The target is a low-complexity protein from Gammaproteobacteria: MTKPILHQNPLYQLLKAERVAEFNQRKARGEVKEGMLRGGDFRGLDLRELDADGLDLRDAYFRGADLRGVDFRNTQLEGASFCQAHFSGAFFPREISAEELRLSYDIGIRVRYNTR

The starting antibody Fv, with its heavy (HC) and light (LC) chains each numbered sequentially: VH: QVQLVESGGGVVRPGRSLRLSCAASGFTLSKALMNWVRQAPGKGLEWVAYISPDGGSKYYRDSVKGRFTISRDDSKNTLYLQMNSLRTEDTAVYYCARKLFLRNDDDSVGFAVDVWGLGTTVTVSS VL: DIVMTQSPLSLSVTPGEPASISCRSSQSLLDGDGDNSLDWYLQKPGHSPQLLIYLASNRFSGVPDRFSGSGSGTEYTLKISRVEAEDVGVYYCMQNVGVKLTFGQGTKLEIK

Predicted starting complex, target first:
């Protein structure tokens, strides 16, 4: 139904080019706005060391991405997919159960949040 | 030069065990999604098992669950398949196969099983 | 599990003539990213399988342009525009939607 979005904004393009350190610097300067990354195509990218704190990554696509050690605890991830992504040592928001993440890994479902 | 080489096959009686090895060279095993696929004599290809890059997720075809264990040793860049309680229907050539996320310069991306090993033959007969 | 059915199972072709192989799946191979996760392999006699086409229509590096793939959902086709002697072997379709892989029965291609 929905497809991965190849955003044209310069912040997304930095991540697409795997220039994570530069992205983090511009994020620290407040340049990342809501919606810039939502639904984005991050498949197969090496995103280790991404500063994900506060990012809006709802509906994003992480199939095959390297997310090892990334801290997503304060990241909006509802509707994201992680099919066969590498996320050893990563942290996820409490709203995503381990079972939900496993299903996303195994068959590519979009993660659903546990409300309350 | 990317290569996968299986070893450890042989002829055994039903109920016995074998351990297959798959030595990887030209790439780091810990970045790949690894599979075992088998082919019985004169038959088609049949998926057997999968292991995630970090070793945390393992999957098996139903007919081998509880008997086969996939594992890997990253320090040796080697994939393993421990096969216990072997049956005659397990007779096949066993391939290890690499699944990797491929990126083309044309923004075409996707998983593919792009490298297959040479195969090692397991024969289970009484 | 997703069942893959190939037709025909055997094909005898005069060199220079086209060939077409069909693959049908028991359920849609549209993955969670909107891509058709159907791959094609050739196993030449005495060799291990080699990748020809991935994601239904993408030709793998080094594969001649006489090979093309098409289809979506549950129906896929591999075409060879002009069969050459080196194309003999068994062709397999494979679904790659998630972790578990399943293969068609294979189509043996021979030269008349």
């Amino acid at each position: 139904m929905t497809k991965p979005i190849l955003h044209q904004n310069p912040l997304y393009q930095l991540l697409k080019a795997e220039r994570v350190a530069e992205f983090n610097q511009r994020k620290a300067r407040g340049e990342v706005k809501e919606g810039m990354l939502r639904g984005g195509d991050f498949r197969g990218l090496d995103l280790r060391e991404l500063d994900a704190d506060g990012l809006d990554l709802r509906d994003a696509y992480f199939r095959g991405a390297d997310l090892r050690g990334v801290d997503f605890r304060n990241t909006q991830l509802e509707g994201a997919s992680f099919c066969q992504a590498h996320f050893s040592g990563a942290f996820f928001p409490r709203e995503i159960s381990a079972e939900e993440l496993r299903l996303s890994y195994d068959i590519g479902i979009r993660v659903r949040y546990n409300t309350r | 030069q990317v290569q996968l080489v299986e070893s450890g096959g042989g002829v055994v009686r039903p109920g016995r065990s074998l351990r297959l090895s798959c030595a990887a060279s030209g790439f780091t095993l810990s970045k790949a999604l690894m599979n075992w696929v088998r082919q019985a004599p004169g038959k088609g290809l049949e998926w057997v098992a999968y292991i995630s890059p970090d070793g945390g997720s393992k999957y098996y075809r139903d007919s081998v669950k509880g008997r086969f264990t996939i594992s890997r040793d990253d320090s040796k860049n080697t994939l393993y398949l421990q096969m216990n309680s072997l049956r005659t229907e397990d007779t096949a050539v066993y391939y290890c196969a690499r699944k990797l996320f491929l990126r083309n310069d044309d923004d075409s991306v996707g998983f593919a099983v792009d490298v297959w090993g040479l195969g090692t033959t397991v024969t289970v007969s009484s | 599990d997703i069942v893959m059915t190939q037709s025909p199972l055997s094909l005898s072709v005069t060199p220079g003539e086209p060939a077409s192989i069909s693959c049908r799946s028991s359920q849609s191979l549209l993955d969670g990213d909107g891509d058709n996760s159907l791959d094609w392999y050739l196993q030449k006699p005495g060799h291990s399988p080699q990748l020809l086409i991935y994601l239904a229509s993408n030709r793998f590096s080094g594969v001649p342009d006489r090979f093309s793939g098409s289809g979506s959902g549950t129906e896929y086709t591999l075409k060879i525009s002009r069969v050459e002697a080196e194309d003999v072997g068994v062709y397999y379709c494979m679904q790659n939607v998630g972790v578990k892989l399943t293969f068609g029965q294979g189509t043996k291609l021979e030269i008349k």

Every structure and binding outcome here is computed rather than measured.

Round 1 makes the change LC D33E in CDR-L1. The original aspartate lies against target R43, Y61 and R63 and forms salt bridges with both arginines. With glutamate in place, predicted binding is weaker than for the parent sequence, the best design so far. The variant cannot be placed reliably on the target, but since the charge is unchanged, side-chain length probably matters here.

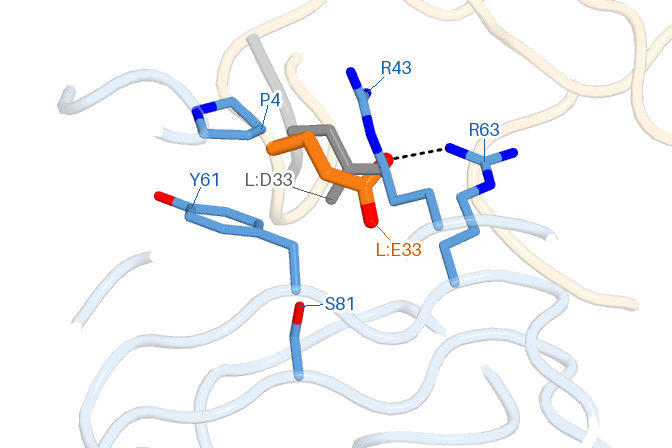
LC D33E near target R43, Y61 and R63, with the old side chain gray, the new one orange and target residues blue. Throughout, dashed lines are the polar contacts of just the one model drawn; a bond that most other predictions lack is treated as absent in the text.

Round 2 pairs LC D33L, at the same arginine-facing position, with HC F101E in CDR-H3, where phenylalanine rests on target R43, G44 and R63. The binder is now expected to bind far less avidly. No dependable structure emerges. Losing the salt bridges or the aromatic packing could each be costly, and this round cannot separate them.

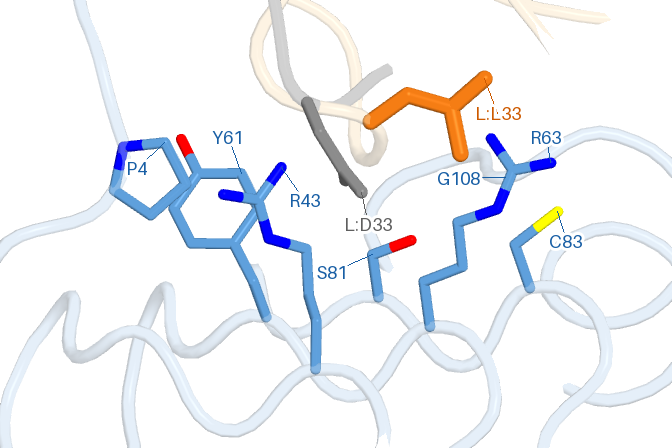
LC D33L beside target R43, Y61 and R63.

Round 3 tries HC L33E in CDR-H1, replacing a leucine that sits against target Q84. For this change, predicted binding is lower. The new contacts are uncertain, though a charged group may be poorly suited to a spot that leucine fills by packing.

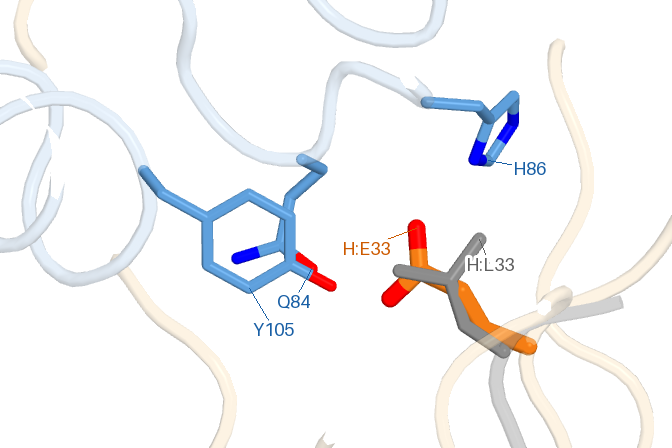
HC L33E with target Q84, H86 and Y105.

Round 4 introduces HC P53Y in CDR-H2, where proline touches target H86. After this change, the binder shows a large gain in predicted affinity and becomes the parent sequence.

The tyrosine keeps the contact with target H86 and adds a hydrogen bond to the backbone of target Q84, a plausible benefit of a long ring with a polar tip. CDR-H3 contacts shift too. HC R103 leaves the like-charged target K16 and trades a hydrogen bond to the target R43 backbone for a salt bridge with target E18, while HC S108 takes over that backbone bond.

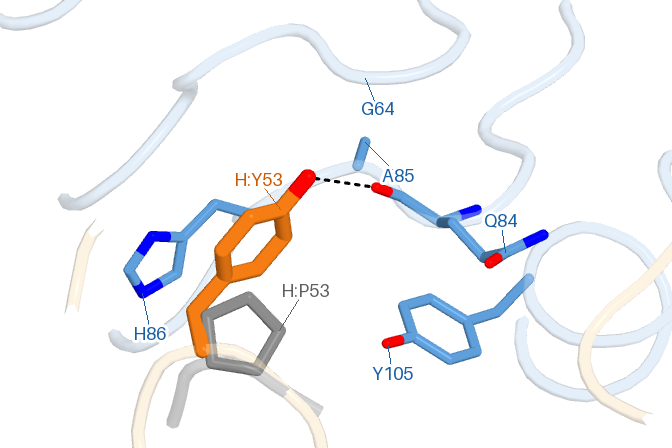
HC P53Y among target Q84, A85 and H86.

Round 5 combines HC A32Y in CDR-H1 with HC V109P in CDR-H3. The alanine has no lasting target contact, and the valine only grazes target R43. With both in place, modelled binding is stronger, and the pair is carried forward.

The proline settles against target R43 as HC S108 lets go, while the new tyrosine makes no consistent contact. HC Y50 also engages target Q84, and HC F101 reaches target G64. Proline may steady the loop, but either change could account for the gain.

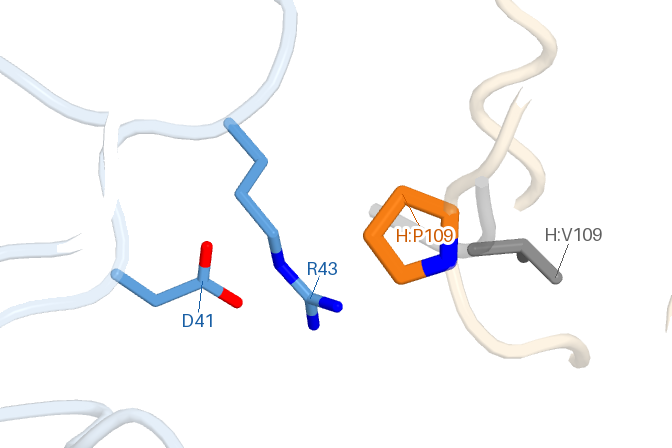
HC V109P next to target D41 and R43.

Round 6 tests HC L102I in CDR-H3 and LC S37A in CDR-L1, where neither original residue holds a target contact. With these, the binder is expected to bind much as before, and the parent sequence stays. The replacements also stand clear of the target, which may explain the indifference.

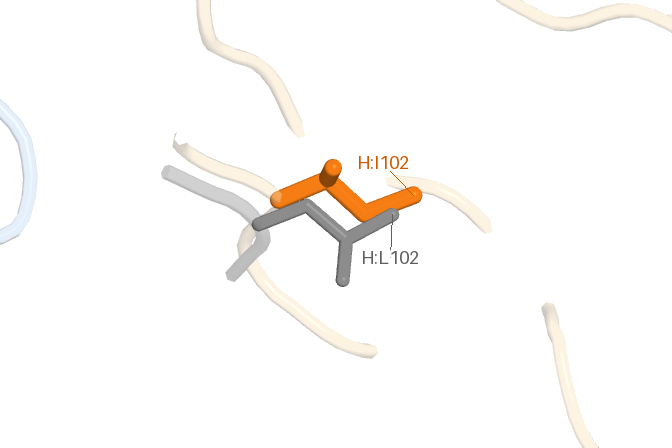
HC L102I, with no target residue close enough to draw.

Round 7 makes HC K99R in CDR-H3 and LC D35E in CDR-L1. The lysine hydrogen-bonds to target Q84, and the aspartate forms a salt bridge with target R43. For this pair, computed binding is much lower.

Both interactions survive, and the LC G98 backbone even adds a hydrogen bond to target Q84, so the contacts do not explain the drop. One or both larger side chains may fit awkwardly despite keeping their charge.

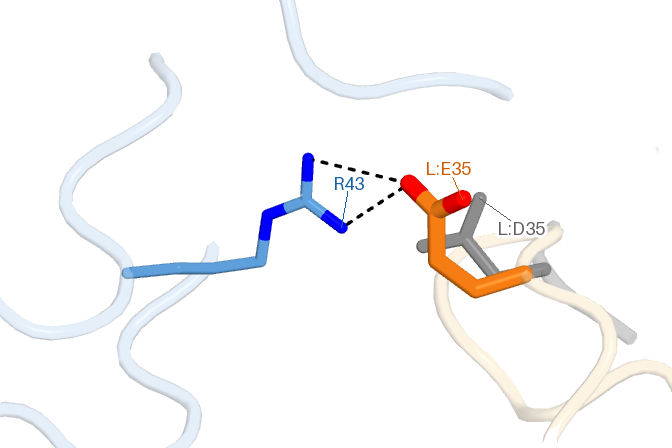
LC D35E beside target R43.

Round 8 joins HC V113L in CDR-H3 with LC S37A, at positions lacking any persistent target contact. After these changes, predicted affinity is level with the parent sequence, which is retained. Neither new residue engages the target, and LC D31 stops packing against target R63 at no apparent cost.

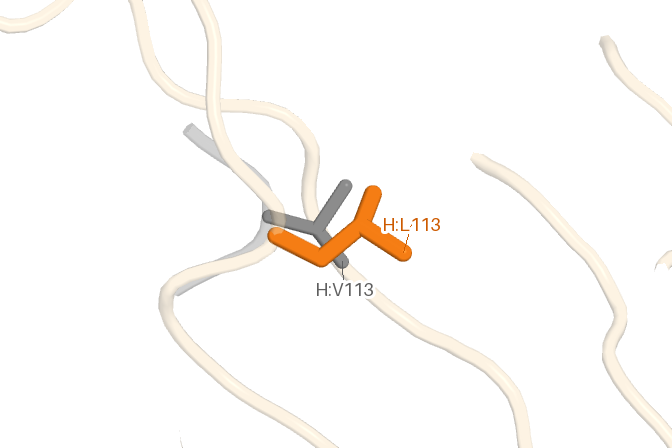
HC V113L, with no target residue within drawing range.

Round 9 brings HC P109G together with LC D31N in CDR-L1. The proline leans on target R43, and the aspartate both packs against and charge-pairs with target R63. With these in place, predicted binding is about the same, and neither is kept.

The glycine backbone hydrogen-bonds to target R43, and the asparagine stays against target R63 without the salt bridge. HC D107 picks up target L6, while HC F101 loses target G64. The gains and losses may simply cancel.

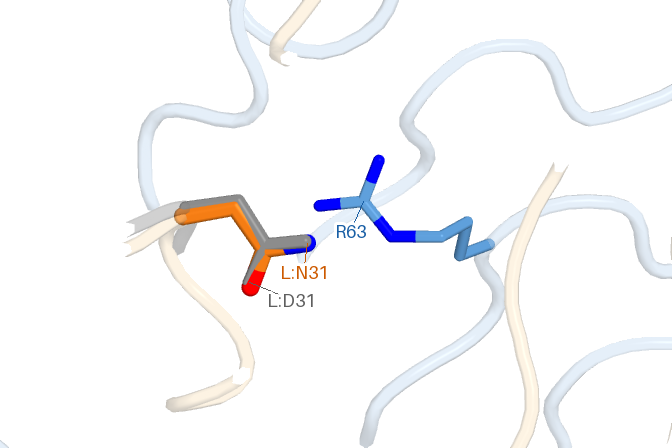
LC D31N next to target R63.

Round 10 again replaces the proline lying on target R43, combining HC P109G with HC V113M at a noncontacting valine. The prediction is that this binder binds less avidly.

Now the glycine only brushes target R43, which hydrogen-bonds to the HC D107 backbone instead, and HC F101 again loses target G64. Methionine makes no stable contact. A looser or reshaped loop could be responsible, though neither change can be singled out.

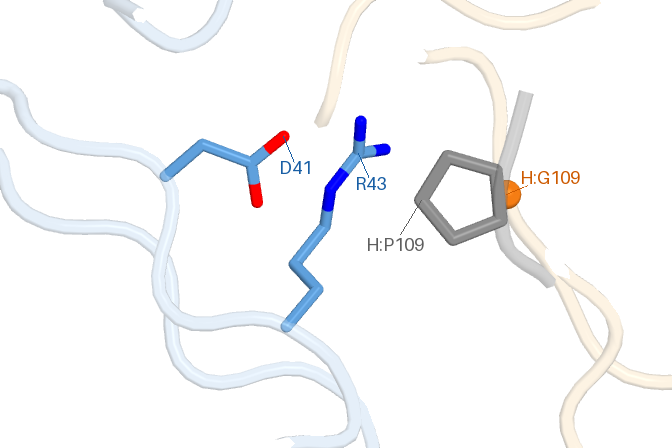
HC P109G near target D41 and R43.

Round 11 tries HC Y53P with HC R103Y. The existing tyrosine contacts target H86 and the Q84 backbone, and the arginine pairs with target E18 and touches target G44. For these changes, modelled binding is far lower.

Proline retains only the packing on target H86, and the new tyrosine merely skims target R43 and G44. HC Y50 also loses its hydrogen bond to target Q84. Undoing round 4 probably hurts, and the missing salt bridge may add to it.

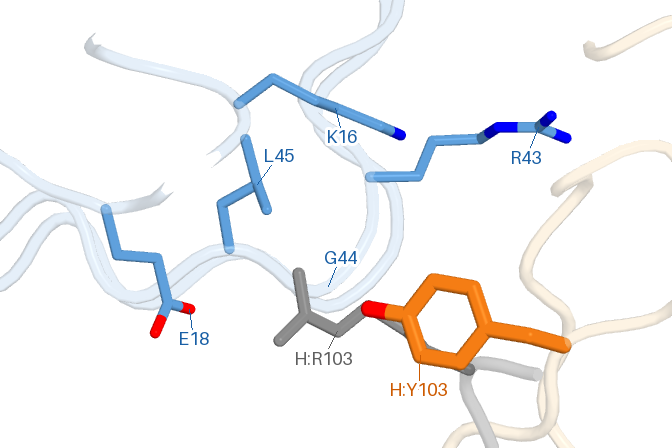
HC R103Y with target K16, E18, R43 and G44.

Round 12 makes HC Y53S and HC P109V, replacing the tyrosine at target Q84 and H86 and the proline at target R43. Afterward, the binder shows a large loss in predicted affinity.

Serine hydrogen-bonds to target H86 but seems too short to reproduce the tyrosine's packing and backbone bond, while valine hardly reaches target R43. Both losses could contribute.

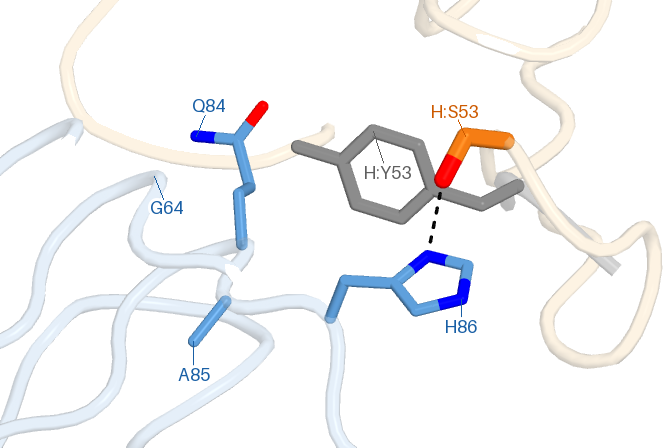
HC Y53S among target G64, Q84, A85 and H86.

Round 13 combines HC L102I and HC V113L, both at CDR-H3 residues without a regular target contact. With the two in place, predicted binding is stronger, and this variant becomes the parent sequence.

Neither new side chain engages the target, and LC D31 gives up its packing on target R63, so the contacts leave the gain unexplained. Each change was neutral alongside LC S37A; together, they may support the loop's shape.

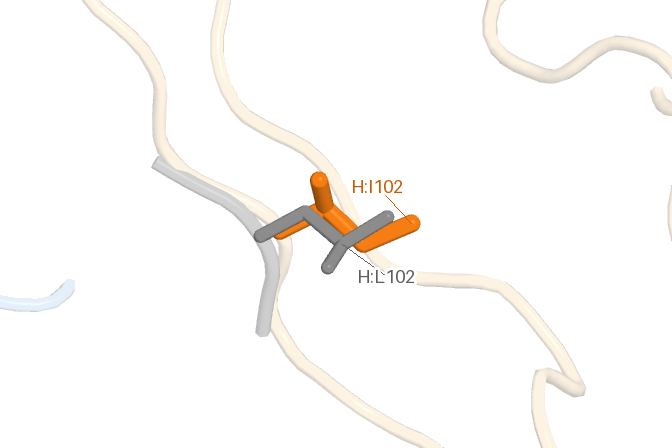
HC L102I, with no target residue near enough to show.

Round 14 tests HC L33Y and HC P109N, whose current residues rest against target Q84 and R43, respectively. With these, the binder is expected to bind much less avidly.

The tyrosine packs against target Q84 and bonds to its backbone, and the asparagine hydrogen-bonds to target D41. However, the proline's packing is gone, and HC Y50 loses its hold on target Q84 and its packing against target Y105. The added ring may crowd HC Y50, although the asparagine could share the blame.

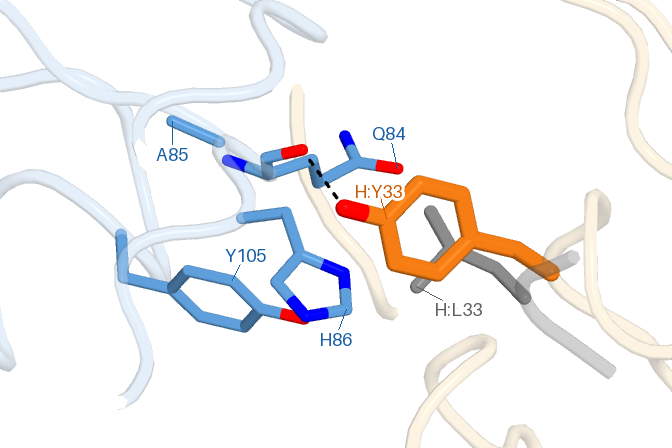
HC L33Y beside target Q84, H86 and Y105.

Round 15 pairs LC D33Y with LC G98H in CDR-L3. The aspartate bridges target R43 and R63 beside Y61, and the glycine lightly touches target Q84 and D106. For this pair, predicted binding is far lower. There is no trustworthy model of the complex, but lost charge pairing and added bulk are both plausible causes.

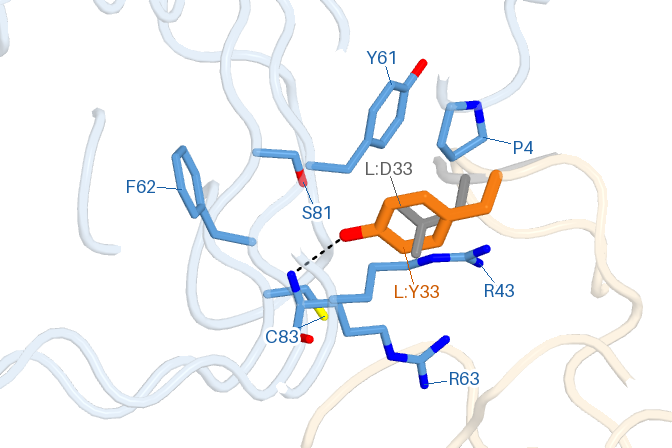
LC D33Y near target R43, Y61 and R63.

The best design overall comes from round 13 and carries HC A32Y, P53Y, L102I, V109P and V113L. It is predicted to bind far better than the start, with a confidently modelled interface.

Its sequence is: VH: QVQLVESGGGVVRPGRSLRLSCAASGFTLSKYLMNWVRQAPGKGLEWVAYISYDGGSKYYRDSVKGRFTISRDDSKNTLYLQMNSLRTEDTAVYYCARKLFIRNDDDSPGFALDVWGLGTTVTVSS VL: DIVMTQSPLSLSVTPGEPASISCRSSQSLLDGDGDNSLDWYLQKPGHSPQLLIYLASNRFSGVPDRFSGSGSGTEYTLKISRVEAEDVGVYYCMQNVGVKLTFGQGTKLEIK

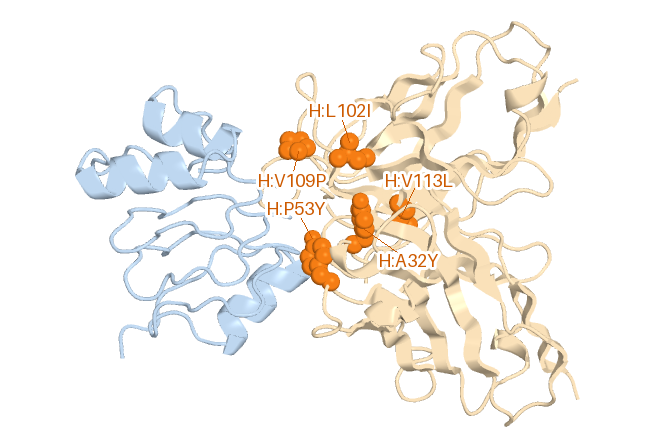
The final complex, with the target pale blue, the binder pale orange and side chains that differ from the start as orange spheres.

Against this target, the predictions favor short acidic side chains facing its R43 and R63. Aspartate at LC 33 has the clearest support, since even glutamate does worse. It is also the safer choice at LC 35, while LC 31 appears more forgiving. HC F101, P109 and F111 supply packing around those arginines, and HC R103 offers a positive charge to target E18.

Around target Q84 and H86, the predictions favor tyrosine at HC 53, leucine at HC 33 and hydrogen bonds from HC Y50 and K99. HC D54 extends the interface to target S88, while HC Y59 and LC V99 meet target D106. Away from direct contact, HC I102 and L113 are favored as a pair. The changes to avoid, on these predictions, are replacing LC D33, shrinking HC Y53 and putting an acid, or possibly a large ring, at HC 33. Even swaps that preserve charge deserve caution when they enlarge a contacting side chain.